The target is a bacterial DUF1259 domain-containing protein, of which the sequence here may be a single domain. Its binding site joins a helix bearing both charged and hydrophobic side chains to a neighboring stretch of strand.

Target: MFSVPAMGVATAINLQATGATTAVATGDFVLIASEENPVARALRANGIAVTALHSHMLNENPRLLFMHFWGEGDAVKLARGLRAALDQMDIKRT

Starting nanobody: QVQLVESGGGLVQVGGSLRLSCVVSGSIDNAIFVGWYRQAPGKRREMVADIFVDGIIDYAGSVKGRFTISRDNAKKTSYLQMNNVKPEDTGVYYCRLFGSSSYWGQGTQVTVSS

Structure prediction before any mutation:
Amino acid sequence: MFSVPAMGVATAINLQATGATTAVATGDFVLIASEENPVARALRANGIAVTALHSHMLNENPRLLFMHFWGEGDAVKLARGLRAALDQMDIKRT
Amino acid sequence: QVQLVESGGGLVQVGGSLRLSCVVSGSIDNAIFVGWYRQAPGKRREMVADIFVDGIIDYAGSVKGRFTISRDNAKKTSYLQMNNVKPEDTGVYYCRLFGSSSYWGQGTQVTVSS
Repeated sequence: MFSVPAMGVATAINLQATGATTAVATGDFVLIASEENPVARALRANGIAVTALHSHMLNENPRLLFMHFWGEGDAVKLARGLRAALDQMDIKRT
Repeated sequence: QVQLVESGGGLVQVGGSLRLSCVVSGSIDNAIFVGWYRQAPGKRREMVADIFVDGIIDYAGSVKGRFTISRDNAKKTSYLQMNNVKPEDTGVYYCRLFGSSSYWGQGTQVTVSS
């Protein structure tokens, strides 16, 4: 079953077609510190900009970070970037 | 709780066809994509095909044009149609659903014989 991710403290991704082969990717990743650089690299390698990064709460353990992103362009390239970024999270959370 | 159950694996001749199914049970919040991965003995698990929430599909280069991923949301089922199979397609095929975390099935063996 597929559904649009809920907004809040969980990673939220919107990938919406704008043409036959084009899309806009927007949303935020909820990350721990070790995931920040790998996730950002995966996004940037696929044309997705990191638009903001901020902490959820000071002094929490582990510290959660919200990484906001935006990209537009080739739909498959954007999807690959999102999958690559999600894979960086999956290694430590399984 | 979420469970994924693969079926449809088995022995198939080179050049033949096989269809794998993955049935998802349980409640899923925030599903982002469903996909198929495979692992040959001694090799790393590799992506075969993913289908994202709004229908965007990605295939590994080695299967493009031969394999087709699809889904039936009413049945909570993902399919991988494998056509023109090759010996290098042999491996354990896993269904993956990514929501708040990854969920994996137990795997189904596909063996391509000449």

Numbering runs sequentially along each chain and follows no antibody scheme. All structures and binding effects described here are computed, and none has been measured. Each mutant is compared with the baseline, the best design so far, beginning with the starting nanobody.

The first mutant changes Phe33 to Leu in the binder's CDR1, where the ring lies against Arg83 and Leu86 on the target helix. Predicted binding is essentially unchanged, and the baseline stays. Leucine only grazes Leu86 and no longer packs against Arg83, which suggests that the ring's contacts contribute little.

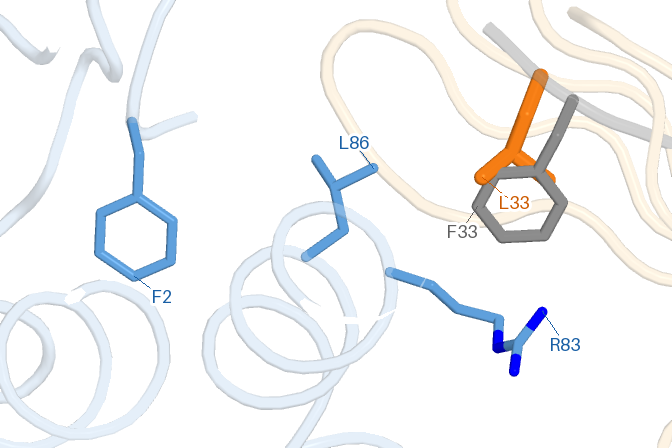
Phe33 to Leu beside target Phe2, Arg83 and Leu86, with the old side chain gray, the new one orange and target residues blue. In every panel, a dashed line is a polar contact in that particular model; the text counts only contacts that most of the models share.

The next mutant combines Phe52 to Ile in CDR2 with Arg96 to Ser in CDR3. Phe52 rests on target Ala79 and Arg83, while Arg96 forms salt bridges with target Asp87 and Asp90. The modelled interaction gets weaker, and both edits are dropped. No reliable pose emerges. Serine cannot replace arginine's charge or reach, but the effects of the two edits cannot be separated here.

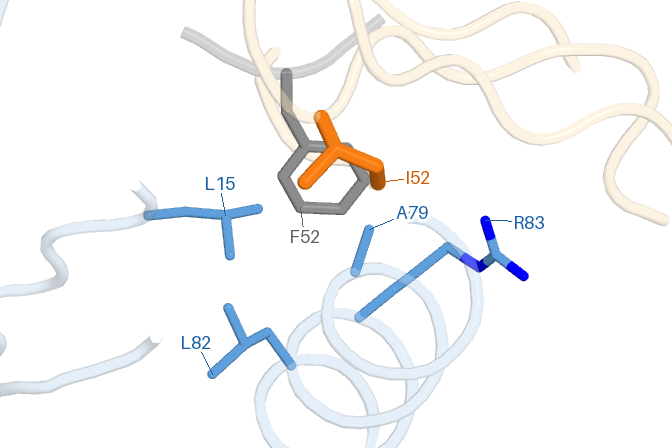
Phe52 to Ile, laid onto the earlier pose, with target Leu15, Ala79, Leu82 and Arg83.

Phe52 to Ile is now paired with Val34 to Thr, at a CDR1 position with no steady target contact. Predicted binding stays about level, so the baseline stands. The binder adopts a different pose, with Ile52 against target Val76 and Arg80 and Thr34 still making no lasting contact. This tolerance points toward Arg96 to Ser as the cause of the previous loss, though the new pose and the accompanying edit leave doubt.

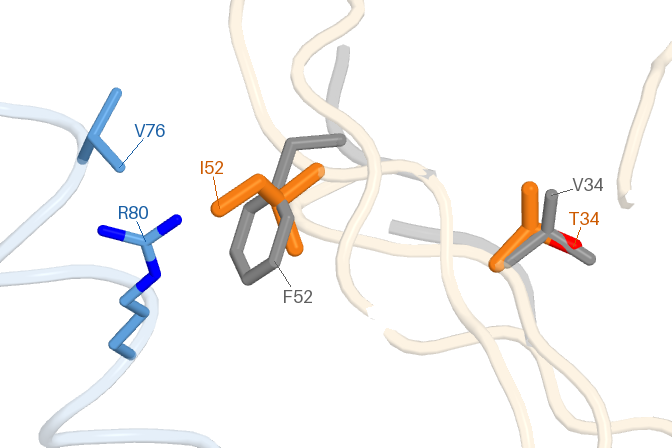
Phe52 to Ile and Val34 to Thr, with the old binder laid onto the new pose and target Val76 and Arg80 drawn.

In CDR2, Asp50 to Gln replaces a residue that forms a salt bridge with target Arg83. The edit is predicted to destabilize the complex and is not kept. The mutant has no dependable pose. Glutamine can hydrogen bond but is longer and neutral, so Arg83 probably favors a negatively charged partner here.

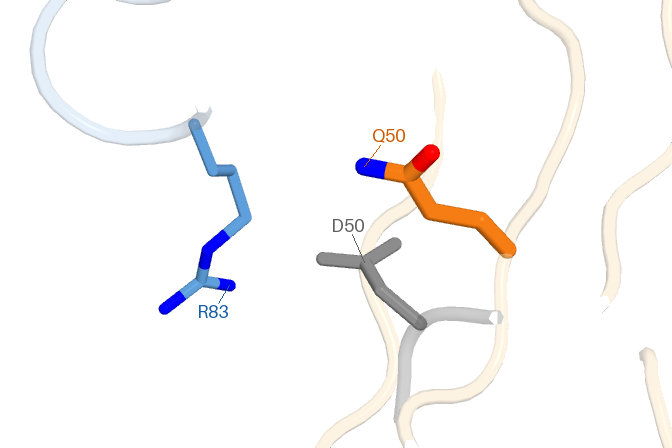
Asp50 to Gln beside target Arg83.

Phe98 to Gln alters a CDR3 residue that packs against target Leu86. Predicted binding is greatly improved, and this mutant becomes the baseline. Gln98 still touches Leu86, and binder Asp54 gains a hydrogen bond to the backbone of target Gln16. A flexible polar side chain may suit a spot close to the acidic Asp90 better than a bulky ring does, although the contacts do not fully explain so large a gain.

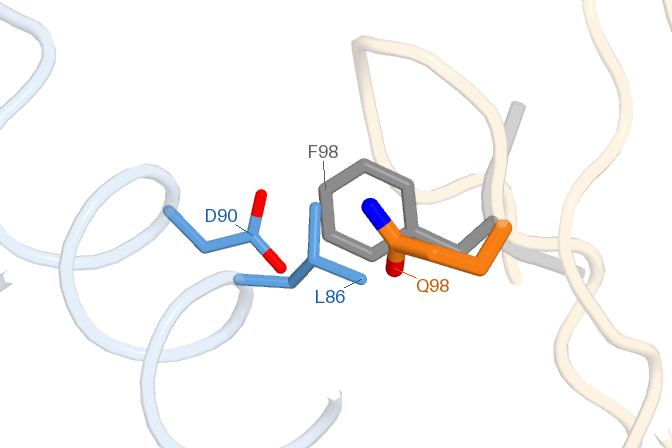
Phe98 to Gln beside target Leu86 and Asp90.

Ala31 to Ile enlarges a CDR1 residue that has no steady contact with the target. The modelled interaction gets much weaker, and alanine is retained. Ile31 makes no stable contact either, yet the binder takes a different pose. One possibility is that the branched side chain disturbs the shape of the loop.

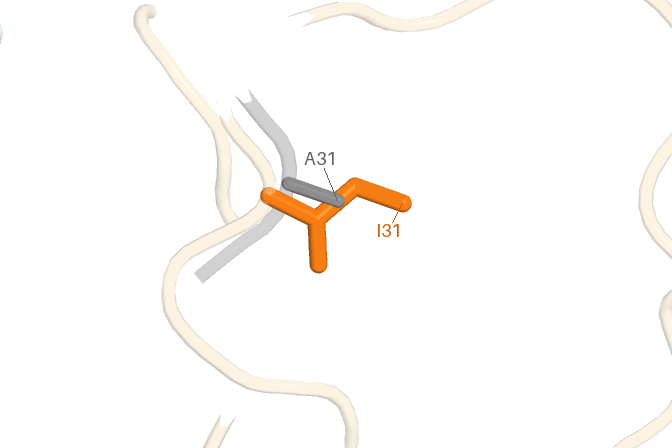
Ala31 to Ile, with the old binder laid onto the new pose and no target residue close enough to draw.

Next door, Ile32 to Val removes one carbon from a side chain touching target Ile13 and Leu86. This is predicted to stabilize the complex, and Val32 joins Gln98 in the baseline. Valine keeps only the Ile13 contact, while binder Asp54 trades its hydrogen bond to target Gln16 for packing against that residue. The loop may settle more easily with the smaller side chain, but the contacts give no clear reason.

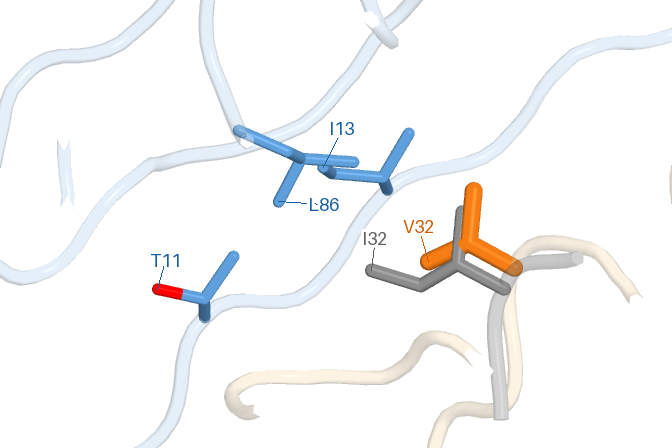
Ile32 to Val beside target Thr11, Ile13 and Leu86.

The following mutant carries Ile28 to Val in CDR1 and Val53 to Gln in CDR2. Neither original residue touches the target consistently. Predicted binding is improved, and both edits enter the baseline. The backbone of Val28 hydrogen bonds to target Ser3, and Gln53 hydrogen bonds to the backbone of target Ile13 and Leu15. Meanwhile binder Phe52 loses contact with target Leu82, and binder Ser100 loses a hydrogen bond to the backbone of target Thr11. An amide is well suited to a strand's exposed backbone, since it both donates and accepts hydrogen bonds, but neither edit can be credited alone.

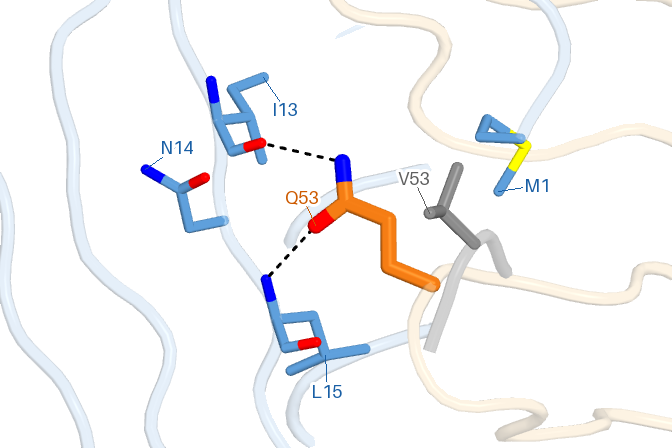
Val53 to Gln beside target Met1, Ile13, Asn14 and Leu15.

Phe52 to Gly and Ser102 to Gly together remove two side chains. In this baseline Phe52 lies against target Leu15 and Ala79, and Ser102, in CDR3, hydrogen bonds to target Asp90. Predicted binding is sharply reduced, and neither edit is kept. No convincing pose is found. Lost packing, a lost hydrogen bond and the extra flexibility of glycine could all contribute.

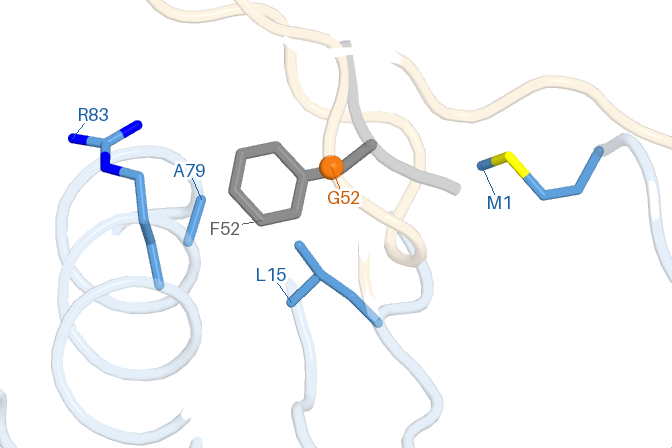
Phe52 to Gly, laid onto the earlier pose, with target Met1, Leu15, Ala79 and Arg83.

Phe52 to Asn, made alone, puts a small amide in place of the ring on target Leu15 and Ala79. The complex is predicted to be strongly destabilized, so Phe52 stays. Asn52 touches Leu15 and hydrogen bonds to its backbone, and binder Phe33 picks up contacts with target Ala79, Leu82 and Leu86. However, binder Gln53 loses both its hydrogen bonds to the strand. Taken with the isoleucine and glycine mutants, this suggests that position 52 needs hydrophobic bulk, for which a new hydrogen bond is a poor substitute.

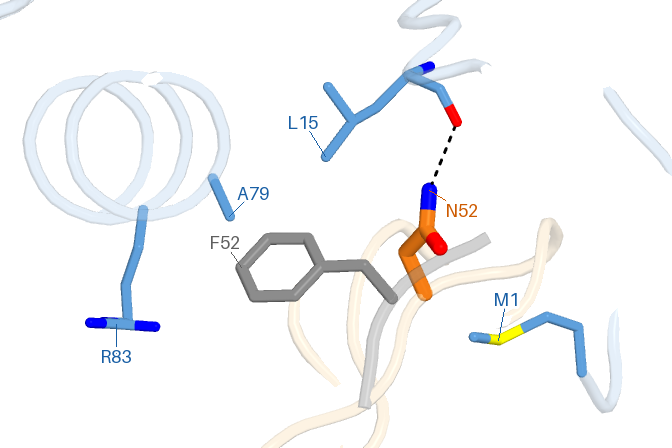
Phe52 to Asn beside target Met1, Leu15, Ala79 and Arg83.

Ser102 to Asn changes the binder's hydrogen-bond partner for target Asp90. The modelled interaction is about as strong as before, and the baseline keeps serine. Asn102 preserves the bond and also packs against Asp90, while binder Ser100 comes to touch target Thr11. Either small polar side chain appears able to do the job.

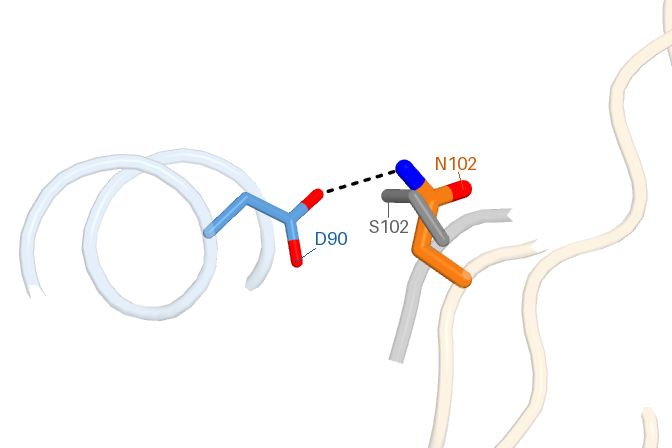
Ser102 to Asn beside target Asp90.

Asp54 to Val replaces a CDR2 residue that now rests on target Gln16 and hydrogen bonds to the backbone of Ala17. Predicted binding falls steeply, and the edit is discarded. Val54 has no steady contact, binder Gln53 loses its bond to target Leu15, and binder Ile56 and Met47 leave target Ala17 and Arg83, respectively. Added packing on the helix by binder Phe33 and Asp50 does not compensate. Valine's side chain cannot accept a hydrogen bond, which probably loosens the loop's hold on the strand.

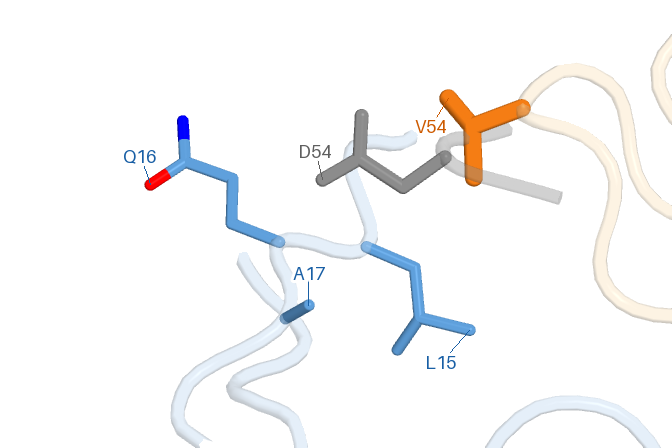
Asp54 to Val beside target Leu15, Gln16 and Ala17.

Also in CDR2, Ile57 to Met changes a residue that only brushes target Val76. The modelled interaction weakens, and isoleucine remains. Met57 is just as peripheral. Binder Phe52 gains contact with target Leu82, but Gln53 again loses both bonds to the target backbone. The effect therefore seems indirect, with branched isoleucine perhaps helping to hold CDR2 in shape.

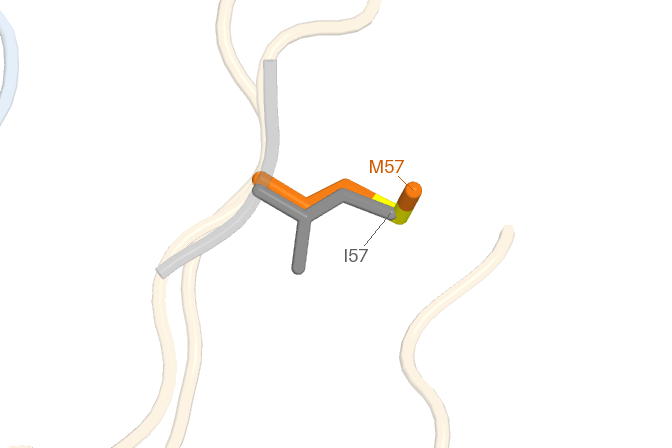
Ile57 to Met, with no target residue close enough to draw.

Val32 to Ile restores the starting residue and is combined with Gly99 to Ser in CDR3. Val32 by now touches both target Ile13 and Leu86, while Gly99 makes only glancing contact with Leu86. Predicted binding is about the same, leaving the baseline in place. Both positions keep their contacts, and binder Asp29 gains one with target Ala6. Valine's earlier advantage may depend on the surrounding sequence, or Ser99 may mask it.

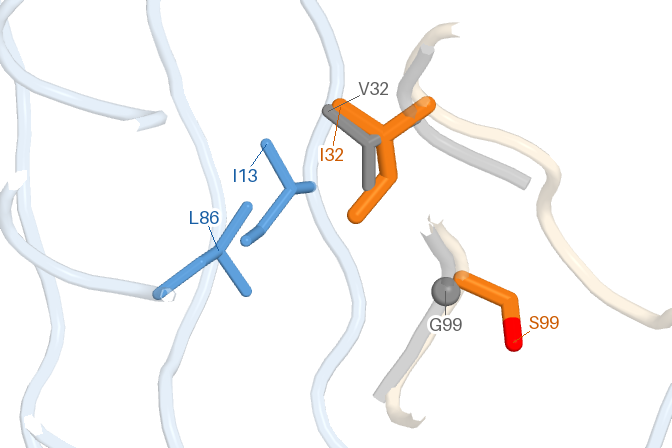
Val32 to Ile and Gly99 to Ser, with target Ile13 and Leu86.

Phe33 to Tyr adds a hydroxyl to the binder ring that lies against target Arg83. Predicted binding is reduced, and phenylalanine is kept. Tyr33 packs against the same arginine, so the contacts do not account for the loss. Since leucine was tolerated earlier, the position may accept nonpolar groups but lack room or a partner for the hydroxyl.

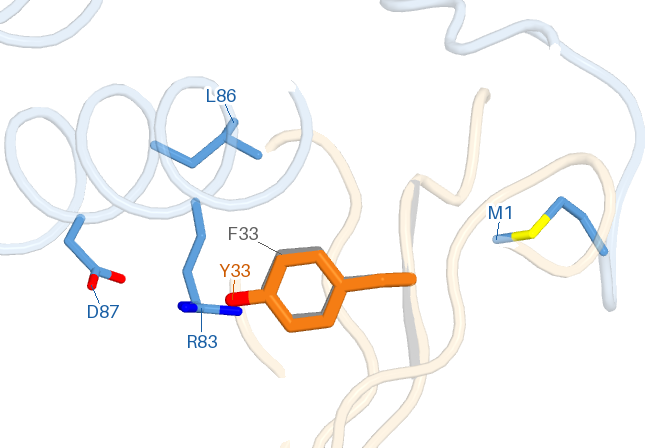
Phe33 to Tyr beside target Met1, Arg83, Leu86 and Asp87.

Arg96 to Tyr exchanges the CDR3 residue that forms a salt bridge with target Asp87 in this baseline. The edit is predicted to destabilize the complex severely and is set aside. No pose can be assigned with confidence. Tyrosine is large, but like serine it is uncharged, and the two mutants together suggest that this acidic part of the helix needs a positive partner.

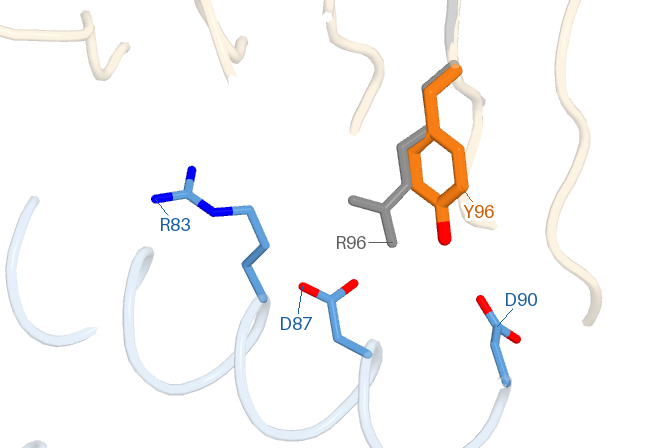
Arg96 to Tyr, laid onto the earlier pose, with target Arg83, Asp87 and Asp90.

Asp58 to Trp replaces a CDR2 residue that packs against target Val76 and Arg80 and forms salt bridges with Arg80 and Arg83. The modelled interaction becomes far weaker, so aspartate stays. This mutant also lacks a reliable pose. Tryptophan can stack on arginine, but here it likely crowds the helix while removing a charge that serves two partners.

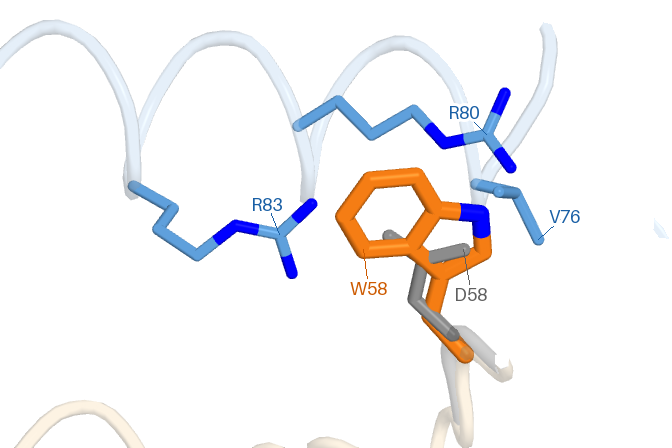
Asp58 to Trp, laid onto the earlier pose, with target Val76, Arg80 and Arg83.

The best design overall carries Ile28 to Val, Ile32 to Val, Val53 to Gln and Phe98 to Gln. Its predicted binding is much stronger than that of the starting nanobody, and its interface is modelled with confidence.

Final nanobody: QVQLVESGGGLVQVGGSLRLSCVVSGSVDNAVFVGWYRQAPGKRREMVADIFQDGIIDYAGSVKGRFTISRDNAKKTSYLQMNNVKPEDTGVYYCRLQGSSSYWGQGTQVTVSS

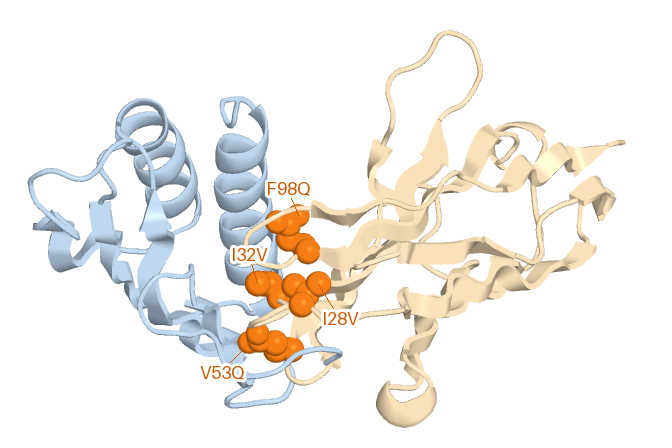
The whole final complex, with the target pale blue, the binder pale orange and side chains that differ from the start as orange spheres.

Along the target helix, the predictions favor matched charges: binder Asp50 and Asp58 facing Arg83 and Arg80, and binder Arg96 facing Asp87. Nearby, they favor glutamine over phenylalanine at binder position 98 and accept serine or asparagine at 102 as a partner for target Asp90.

Between helix and strand, they favor hydrophobic side chains, with a large one at binder position 52 against target Leu15 and Ala79, and valine or isoleucine at 32 against target Ile13 and Leu86. Along the strand they favor polar groups that bond to the target's backbone, supplied by binder Gln53 and Asp54. CDR1 also hydrogen bonds to the target's N-terminal loop, largely through its own backbone.

The changes to avoid, by these predictions, are neutralizing the salt bridges, making position 52 small or polar, making 54 hydrophobic and adding a hydroxyl at 33. Even positions with little direct contact call for care, since the models favor keeping the binder's small Ala31 and branched Ile57.